# Editing a nanobody against HypA/HybF

The target is the hydrogenase nickel incorporation protein HypA/HybF from Bacillota: MHDTHLIEKIYQSIVTLCKQNSIVKINEINIEVDEGSHIDGPHLLSHLKDRDSEMFGDWTVINVERKPYAKLTAVIKSIDGDGCE

The starting binder is a 126-residue nanobody: EVQLLESGGGEVQPGGSLRLSCAASGFTFSDYVMSWYRQAPGKQREWVSTITSGGDIFYAESVKGRFTISRDNAKNTLYLQMSSLRAEDTAVYYCAARDADVPVIVPPLSALMDYWGQGTLVTVKP

Structure prediction before any mutation:
Amino acid sequence: MHDTHLIEKIYQSIVTLCKQNSIVKINEINIEVDEGSHIDGPHLLSHLKDRDSEMFGDWTVINVERKPYAKLTAVIKSIDGDGCE
Amino acid sequence: EVQLLESGGGEVQPGGSLRLSCAASGFTFSDYVMSWYRQAPGKQREWVSTITSGGDIFYAESVKGRFTISRDNAKNTLYLQMSSLRAEDTAVYYCAARDADVPVIVPPLSALMDYWGQGTLVTVKP
Repeated sequence: MHDTHLIEKIYQSIVTLCKQNSIVKINEINIEVDEGSHIDGPHLLSHLKDRDSEMFGDWTVINVERKPYAKLTAVIKSIDGDGCE
Repeated sequence: EVQLLESGGGEVQPGGSLRLSCAASGFTFSDYVMSWYRQAPGKQREWVSTITSGGDIFYAESVKGRFTISRDNAKNTLYLQMSSLRAEDTAVYYCAARDADVPVIVPPLSALMDYWGQGTLVTVKP
């Protein structure tokens, strides 16, 4: 249940960062999460695709690393994606 | 009434140092995630650093190794020690606060901050 709230905030942050950088299609995300999280790459990708099937798809690679952060913490290390032009 | 009051800005030569302070009042400081942002003329506001209520510390890549964030919960004060300053560090620096109850995402969304200071200008001479 905590993971759903964190996933929603991760999605909001990714979308905001992509809008600021004119990214419309994501190829790779590198992310760190707290050690108590159950988030992994496949499950995060499934949730992101449900939210936006044009920005995220089977081509998207999500790499997740765990770090000794406080609960409900995620760090977006990098986003690689394609612009709209 | 909530206040965040930044101070310590000024002019410095390249390679110089400054220490910024943000005095907080009107809320329980220790329950908040504190951040520094900066905005150069003509640019979007940019995240600089965050320190959580639990003491986790994060930096933007552009300042890592040169800036140090800290907090003193007894004095309700957030600090940013800046060293090895460069011309590209010229900006108005803002203190921001967000309730620790919500997920912490790094870099944090500026739109989700509960409180903002008015800013302090840092100018690094060319």

The target site combines a helical face (His5 to Thr16), a loop (Pro68 to Leu72) and a strand (Thr73 to Lys77). In the binder's CDR3 loop, Val104 and Val106 form backbone hydrogen bonds with target Leu72, Ala74 and Ile76, while Pro103, Ile105 and Leu109 rest against the helix. From CDR2, Asp56 meets target Tyr69 and Ala70, and Phe58 meets Tyr69 and Val75.

All edits are to the binder, and numbering is sequential along each chain, not by an antibody scheme. Every structure and outcome here is predicted, with nothing measured.

## Step 1: Leu109Tyr

Tyrosine in place of Leu109 leaves predicted affinity about the same. Leucine touches target Ser13 and Thr16, whereas tyrosine reaches Leu17, with the nanobody sitting differently. The starting design remains the running best.

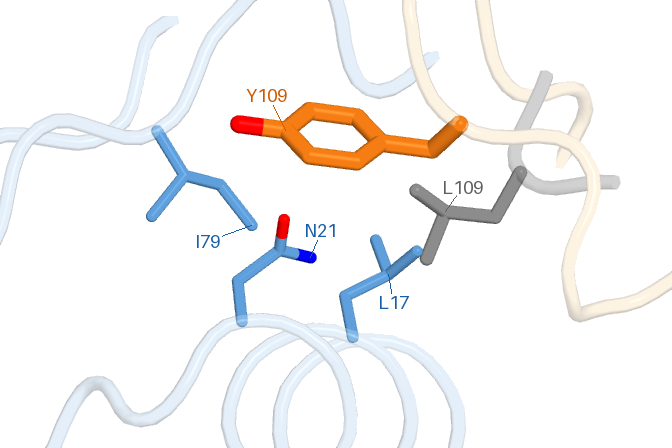
Leu109Tyr near target Leu17, Asn21 and Ile79, with the old binder overlaid on the new placement (old side chain gray, new orange, target blue). Dashes in these pictures mark polar contacts in a single prediction; the text counts only contacts that most of the models share.

## Step 2: Val104Asp, Val106Leu, Leu109Met

With aspartate in place of Val104, leucine in place of Val106 and methionine in place of Leu109, predicted affinity falls sharply. The valines pair with the target strand, but the variant cannot be placed reliably. Losing their strand-favoring, beta-branched shape may contribute.

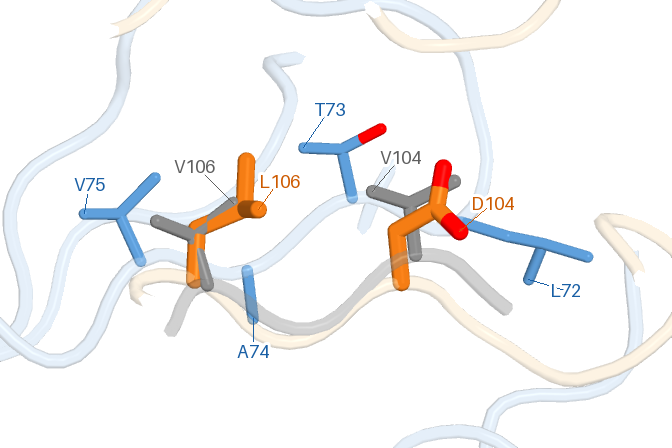
Val104Asp and Val106Leu beside target Leu72 to Val75.

## Step 3: Ile105Leu, Leu109Ile

Leucine in place of Ile105 and isoleucine in place of Leu109 are predicted to weaken binding. Ile105 fits against target Lys9, Ile10 and Ile76, and the new contacts are uncertain. Both swaps preserve size and hydrophobicity, suggesting that shape matters along the helix.

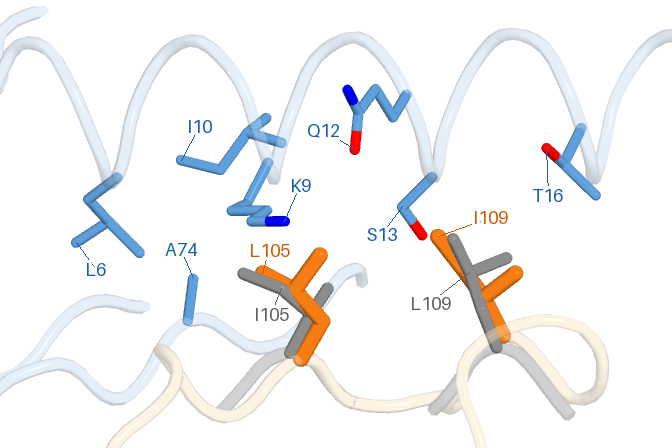
Ile105Leu and Leu109Ile near target Lys9, Ile10, Ser13 and Thr16.

## Step 4: Val104Tyr, Val106Phe, Pro107Tyr

Tyrosine in place of both Val104 and Pro107, with phenylalanine in place of Val106, gives much lower predicted affinity. No dependable arrangement replaces the original strand pairing, perhaps because the rings crowd a segment that must approach the target closely.

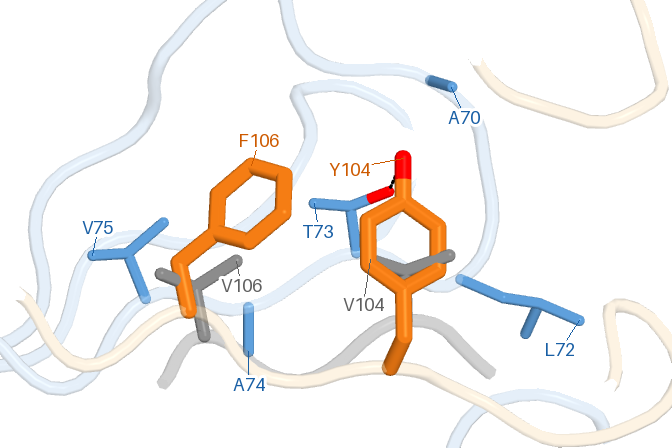
Val104Tyr and Val106Phe near target Ala70 and Leu72 to Val75.

## Step 5: Asp56Ile, Pro107Trp

Isoleucine in place of Asp56 and tryptophan in place of Pro107 are predicted to weaken binding greatly. Asp56 hydrogen-bonds to the backbone of target Ala70, and Pro107 only grazes Ile76. The new geometry is unresolved, but losing a polar group or proline's rigidity could be costly.

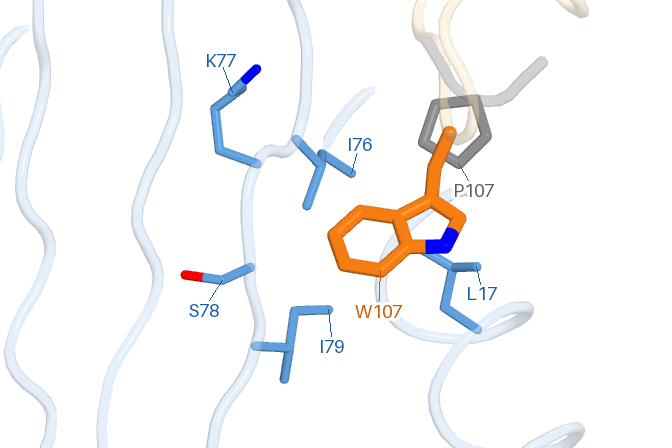
Pro107Trp near target Leu17 and Ile76 to Ile79.

## Step 6: Pro103Thr, Val104Asn, Ile105Tyr

Given threonine in place of Pro103, asparagine in place of Val104 and tyrosine in place of Ile105, predicted affinity is lower. The original nonpolar stretch bridges the target's helix and strand. Its more polar replacement may fit less well, though its position is unclear.

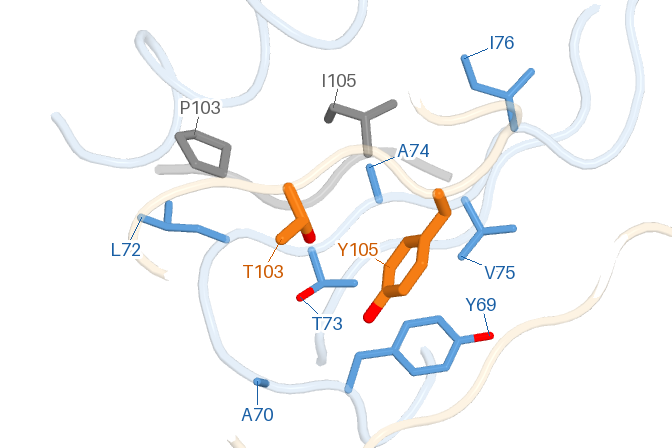
Pro103Thr and Ile105Tyr, overlaid on the earlier placement, near target Tyr69 and Leu72 to Ile76.

## Step 7: Arg98Gln

Glutamine in place of Arg98 is predicted to strengthen binding. Neither residue touches the target consistently. Elsewhere, binder Ile105 gains contact with target Ser13, and Val104 loses contact with Thr73. The effect may be indirect, through the shape of CDR3. This variant becomes the running best.

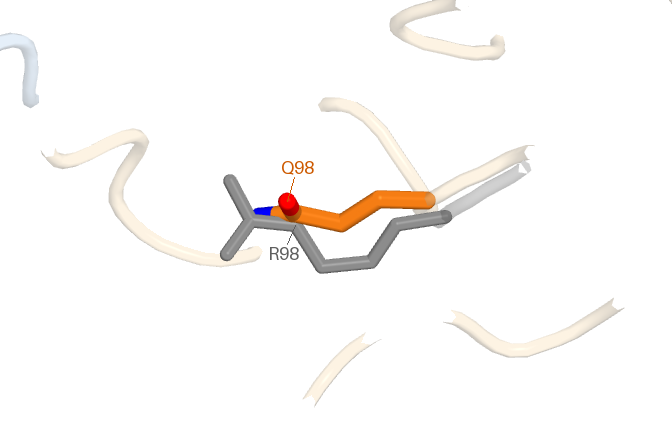
Arg98Gln, with no target residue near enough to draw.

## Step 8: Leu109Tyr

With tyrosine in place of Leu109, now alongside Gln98, predicted affinity falls. As in step 1, it trades target Ser13 and Thr16 for Leu17. These contacts do not explain why the trade costs more here.

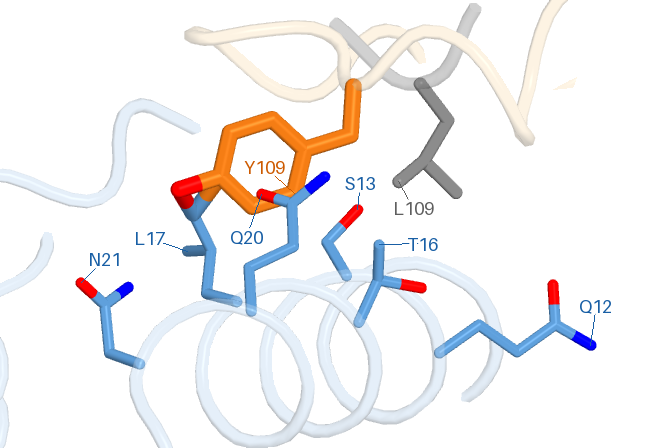
Leu109Tyr near target Ser13, Thr16 and Leu17.

## Step 9: Phe58Met, Pro103Gln, Ile105Phe

Methionine in place of Phe58, glutamine in place of Pro103 and phenylalanine in place of Ile105 lower predicted affinity steeply. Pro103 nestles against target His5, Leu6, Lys9 and Leu72, with Ile105 further along the helix. Larger residues may not fit there, and no trustworthy complex emerges.

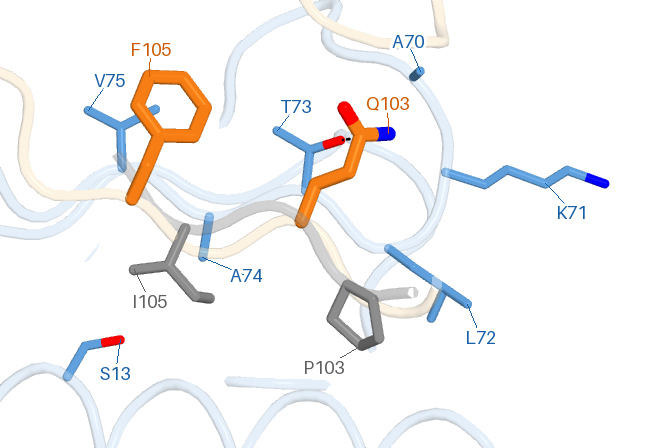
Pro103Gln and Ile105Phe near target Ser13 and Ala70 to Val75.

## Step 10: Phe58Arg, Pro103Arg, Val106Ile

With arginine in place of both Phe58 and Pro103, and isoleucine in place of Val106, predicted affinity is far lower. The new contacts are unknown, but positive charge plausibly suits neither Phe58's spot on target Tyr69 and Val75 nor Pro103's beside Lys9.

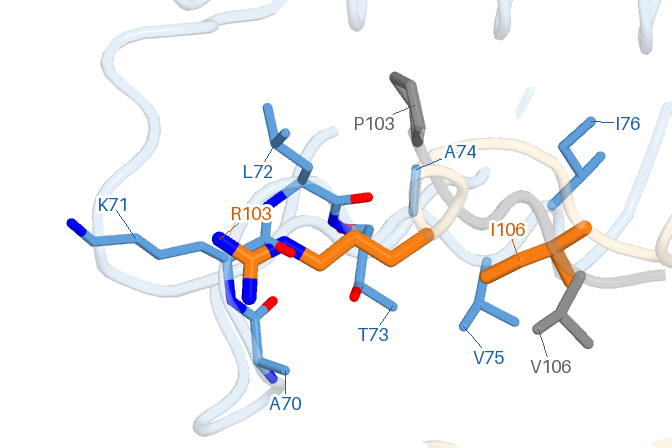
Pro103Arg and Val106Ile, overlaid on the earlier placement, near target Ala70 to Ile76.

## Step 11: Asp56Asn, Leu109Pro

Asparagine in place of Asp56 and proline in place of Leu109 are predicted to weaken binding. Asparagine keeps the contacts with target Tyr69 and Ala70. Pro109 touches Ser13 but misses Thr16, while binder Pro107 gains a backbone hydrogen bond to Ser13. Reduced helix coverage or the lost charge may outweigh that bond.

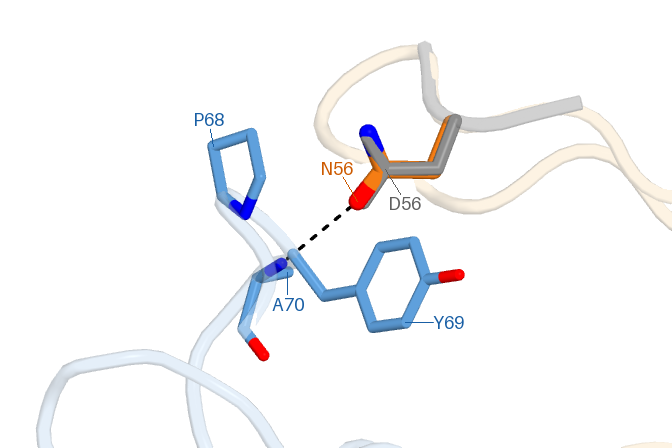
Asp56Asn beside target Pro68, Tyr69 and Ala70.

## Step 12: Pro103Ala, Ile105Leu, Val106Ile

Alanine in place of Pro103, leucine in place of Ile105 and isoleucine in place of Val106 give lower predicted affinity. Position 103 loses target His5 and Leu72, and position 105 trades Ile76 for Ala74. Ile106 preserves the strand contacts, and binder Leu112 reaches Lys9, so the cost probably lies at 103 or 105.

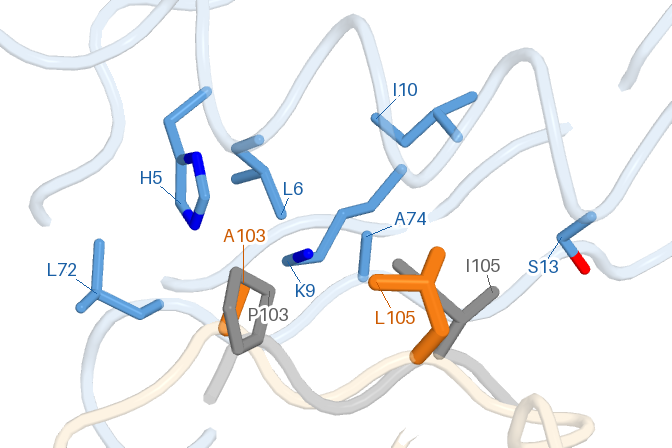
Pro103Ala and Ile105Leu near target His5, Leu6, Lys9, Ile10 and Ala74.

## Step 13: Phe58Glu, Val106Ile, Leu109Lys

With glutamate in place of Phe58, isoleucine in place of Val106 and lysine in place of Leu109, predicted affinity falls a long way. Charges replace hydrophobic groups that cover target Tyr69, Val75, Ser13 and Thr16. Burying them is probably unfavorable, although the variant's placement is uncertain.

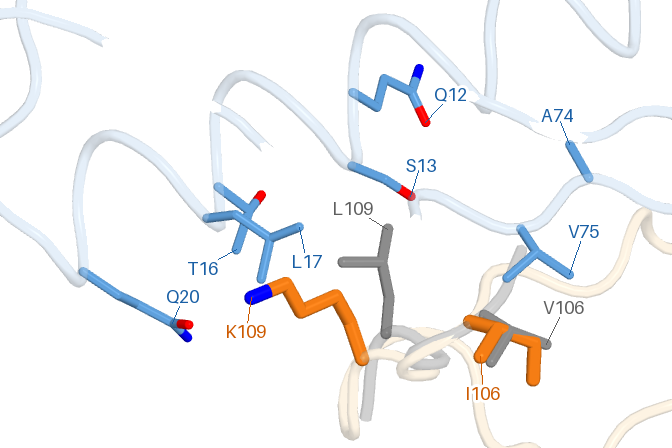
Val106Ile and Leu109Lys, overlaid on the earlier placement, near target Ser13, Thr16, Ala74 and Val75.

## Step 14: Phe58Ile, Val104Met

With isoleucine in place of Phe58 and methionine in place of Val104, predicted affinity rises. Ile58 keeps target Val75 but gives up Tyr69, and Met104 retains the backbone pairing. Binder Val102 now touches Leu72, and the Pro103 backbone hydrogen-bonds to Lys9. These gains may offset possible repulsion as binder Lys64 nears target Lys77. Both edits join the running best.

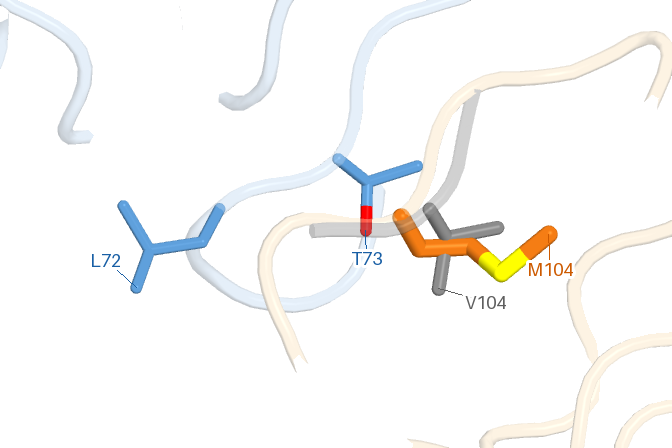
Val104Met beside target Leu72 and Thr73.

## Step 15: Val102Phe

Phenylalanine in place of Val102 is predicted to weaken binding severely. Valine leans on target Leu72, whereas the ring finds no lasting partner, and binder Pro107 loses a contact with Leu17. The added bulk may shift the loop.

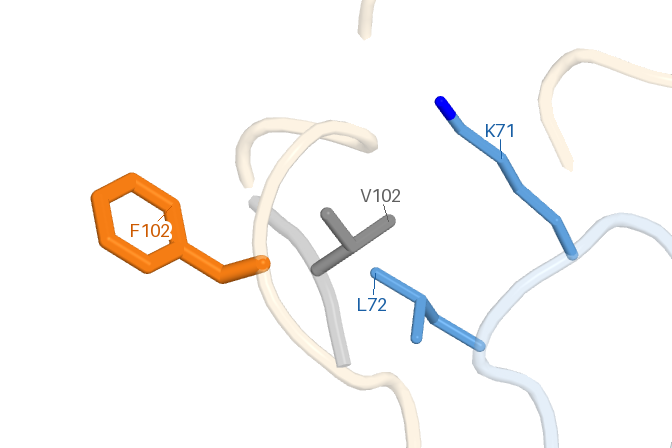
Val102Phe near target Lys71 and Leu72.

## Step 16: Asp56Asn, Met104Ile, Leu109Tyr

Asparagine in place of Asp56, isoleucine in place of Met104 and tyrosine in place of Leu109 leave predicted affinity much lower. Residues meeting the target's loop, strand and helix change together, and without a reliable complex their effects cannot be separated.

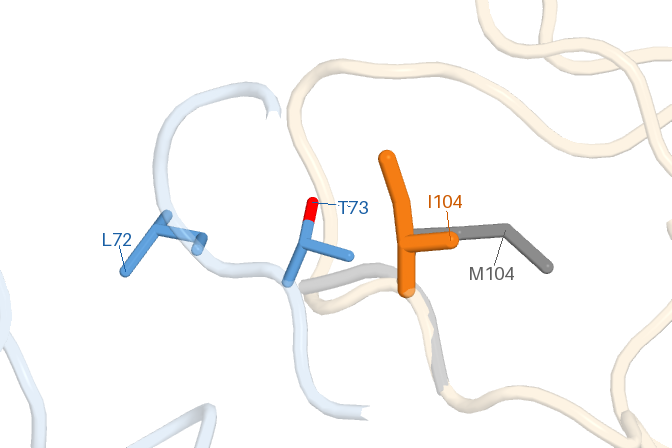
Met104Ile beside target Leu72 and Thr73.

## Step 17: Met104Val

With valine in place of Met104, predicted affinity falls sharply. Met104 pairs with target Leu72 and Ala74, while the variant has no well-defined placement. Valine makes those same bonds alongside Phe58, so methionine appears to matter in this Ile58 background.

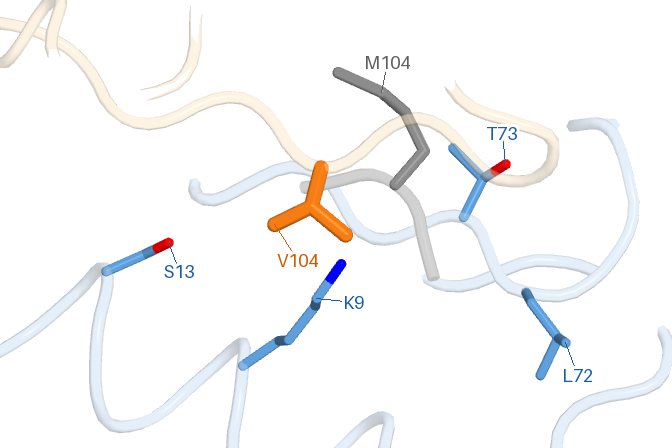
Met104Val, overlaid on the earlier placement, near target Lys9, Ser13, Leu72 and Thr73.

## Step 18: Met104Val, Val106Ile, Leu112Phe

Valine in place of Met104, isoleucine in place of Val106 and phenylalanine in place of Leu112 are predicted to strengthen binding. The strand pairing holds, although binder Val102 leaves target Leu72. Leu112 lacks a consistent contact, but Phe112 lies against Lys9, whose long, charged side chain can suit an aromatic ring. Given step 17, Ile106, Phe112 or both appear to more than compensate for valine. All three edits are kept.

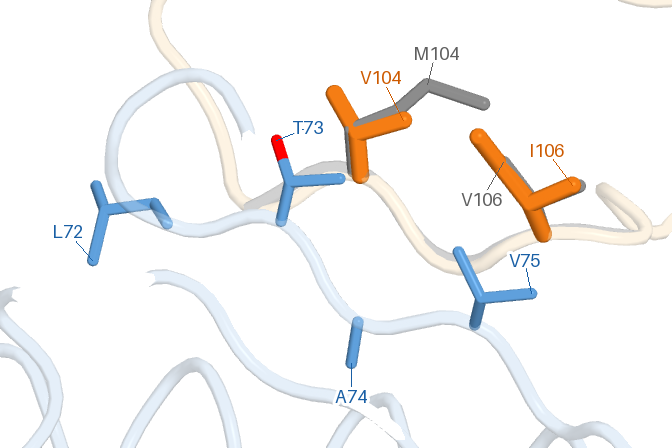
Met104Val and Val106Ile along target Leu72 to Val75.

## The resulting design

The best design overall comes from step 18 and differs from the start by Ile58, Gln98, Ile106 and Phe112. Its predicted affinity is far higher than the starting design's, and its interface is modelled with moderate confidence.

Its sequence is: EVQLLESGGGEVQPGGSLRLSCAASGFTFSDYVMSWYRQAPGKQREWVSTITSGGDIIYAESVKGRFTISRDNAKNTLYLQMSSLRAEDTAVYYCAAQDADVPVIIPPLSAFMDYWGQGTLVTVKP

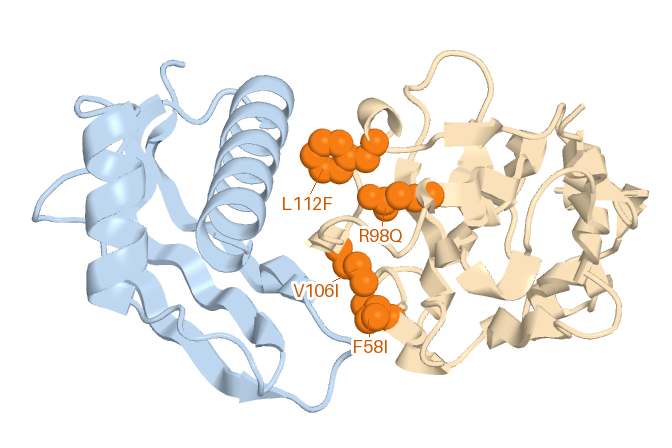
The whole final complex, with the target pale blue, the binder pale orange and side chains that differ from the start as orange spheres.

## What this target wants from a binder

The predictions favor a CDR3 whose backbone at 104 and 106 pairs with target Leu72, Ala74 and Ile76. Valine or isoleucine suits 106, while the choice of valine or methionine at 104 depends on other binder residues.

Against the target helix, they favor compact nonpolar side chains: Pro103, Ile105 and Leu109. Phe112 beside target Lys9 may help, though it is never tested alone. In CDR2, they favor keeping Asp56 to hydrogen-bond with the target loop, and a hydrophobic residue at 58 over Val75. Away from direct contact, glutamine is preferred to arginine at 98.

The predictions disfavor phenylalanine at 102 and show no gain from tyrosine at 109. They also argue against aromatic rings across 104 to 107 and new charges at 58, 103, 104 or 109, although that evidence comes entirely from combined edits.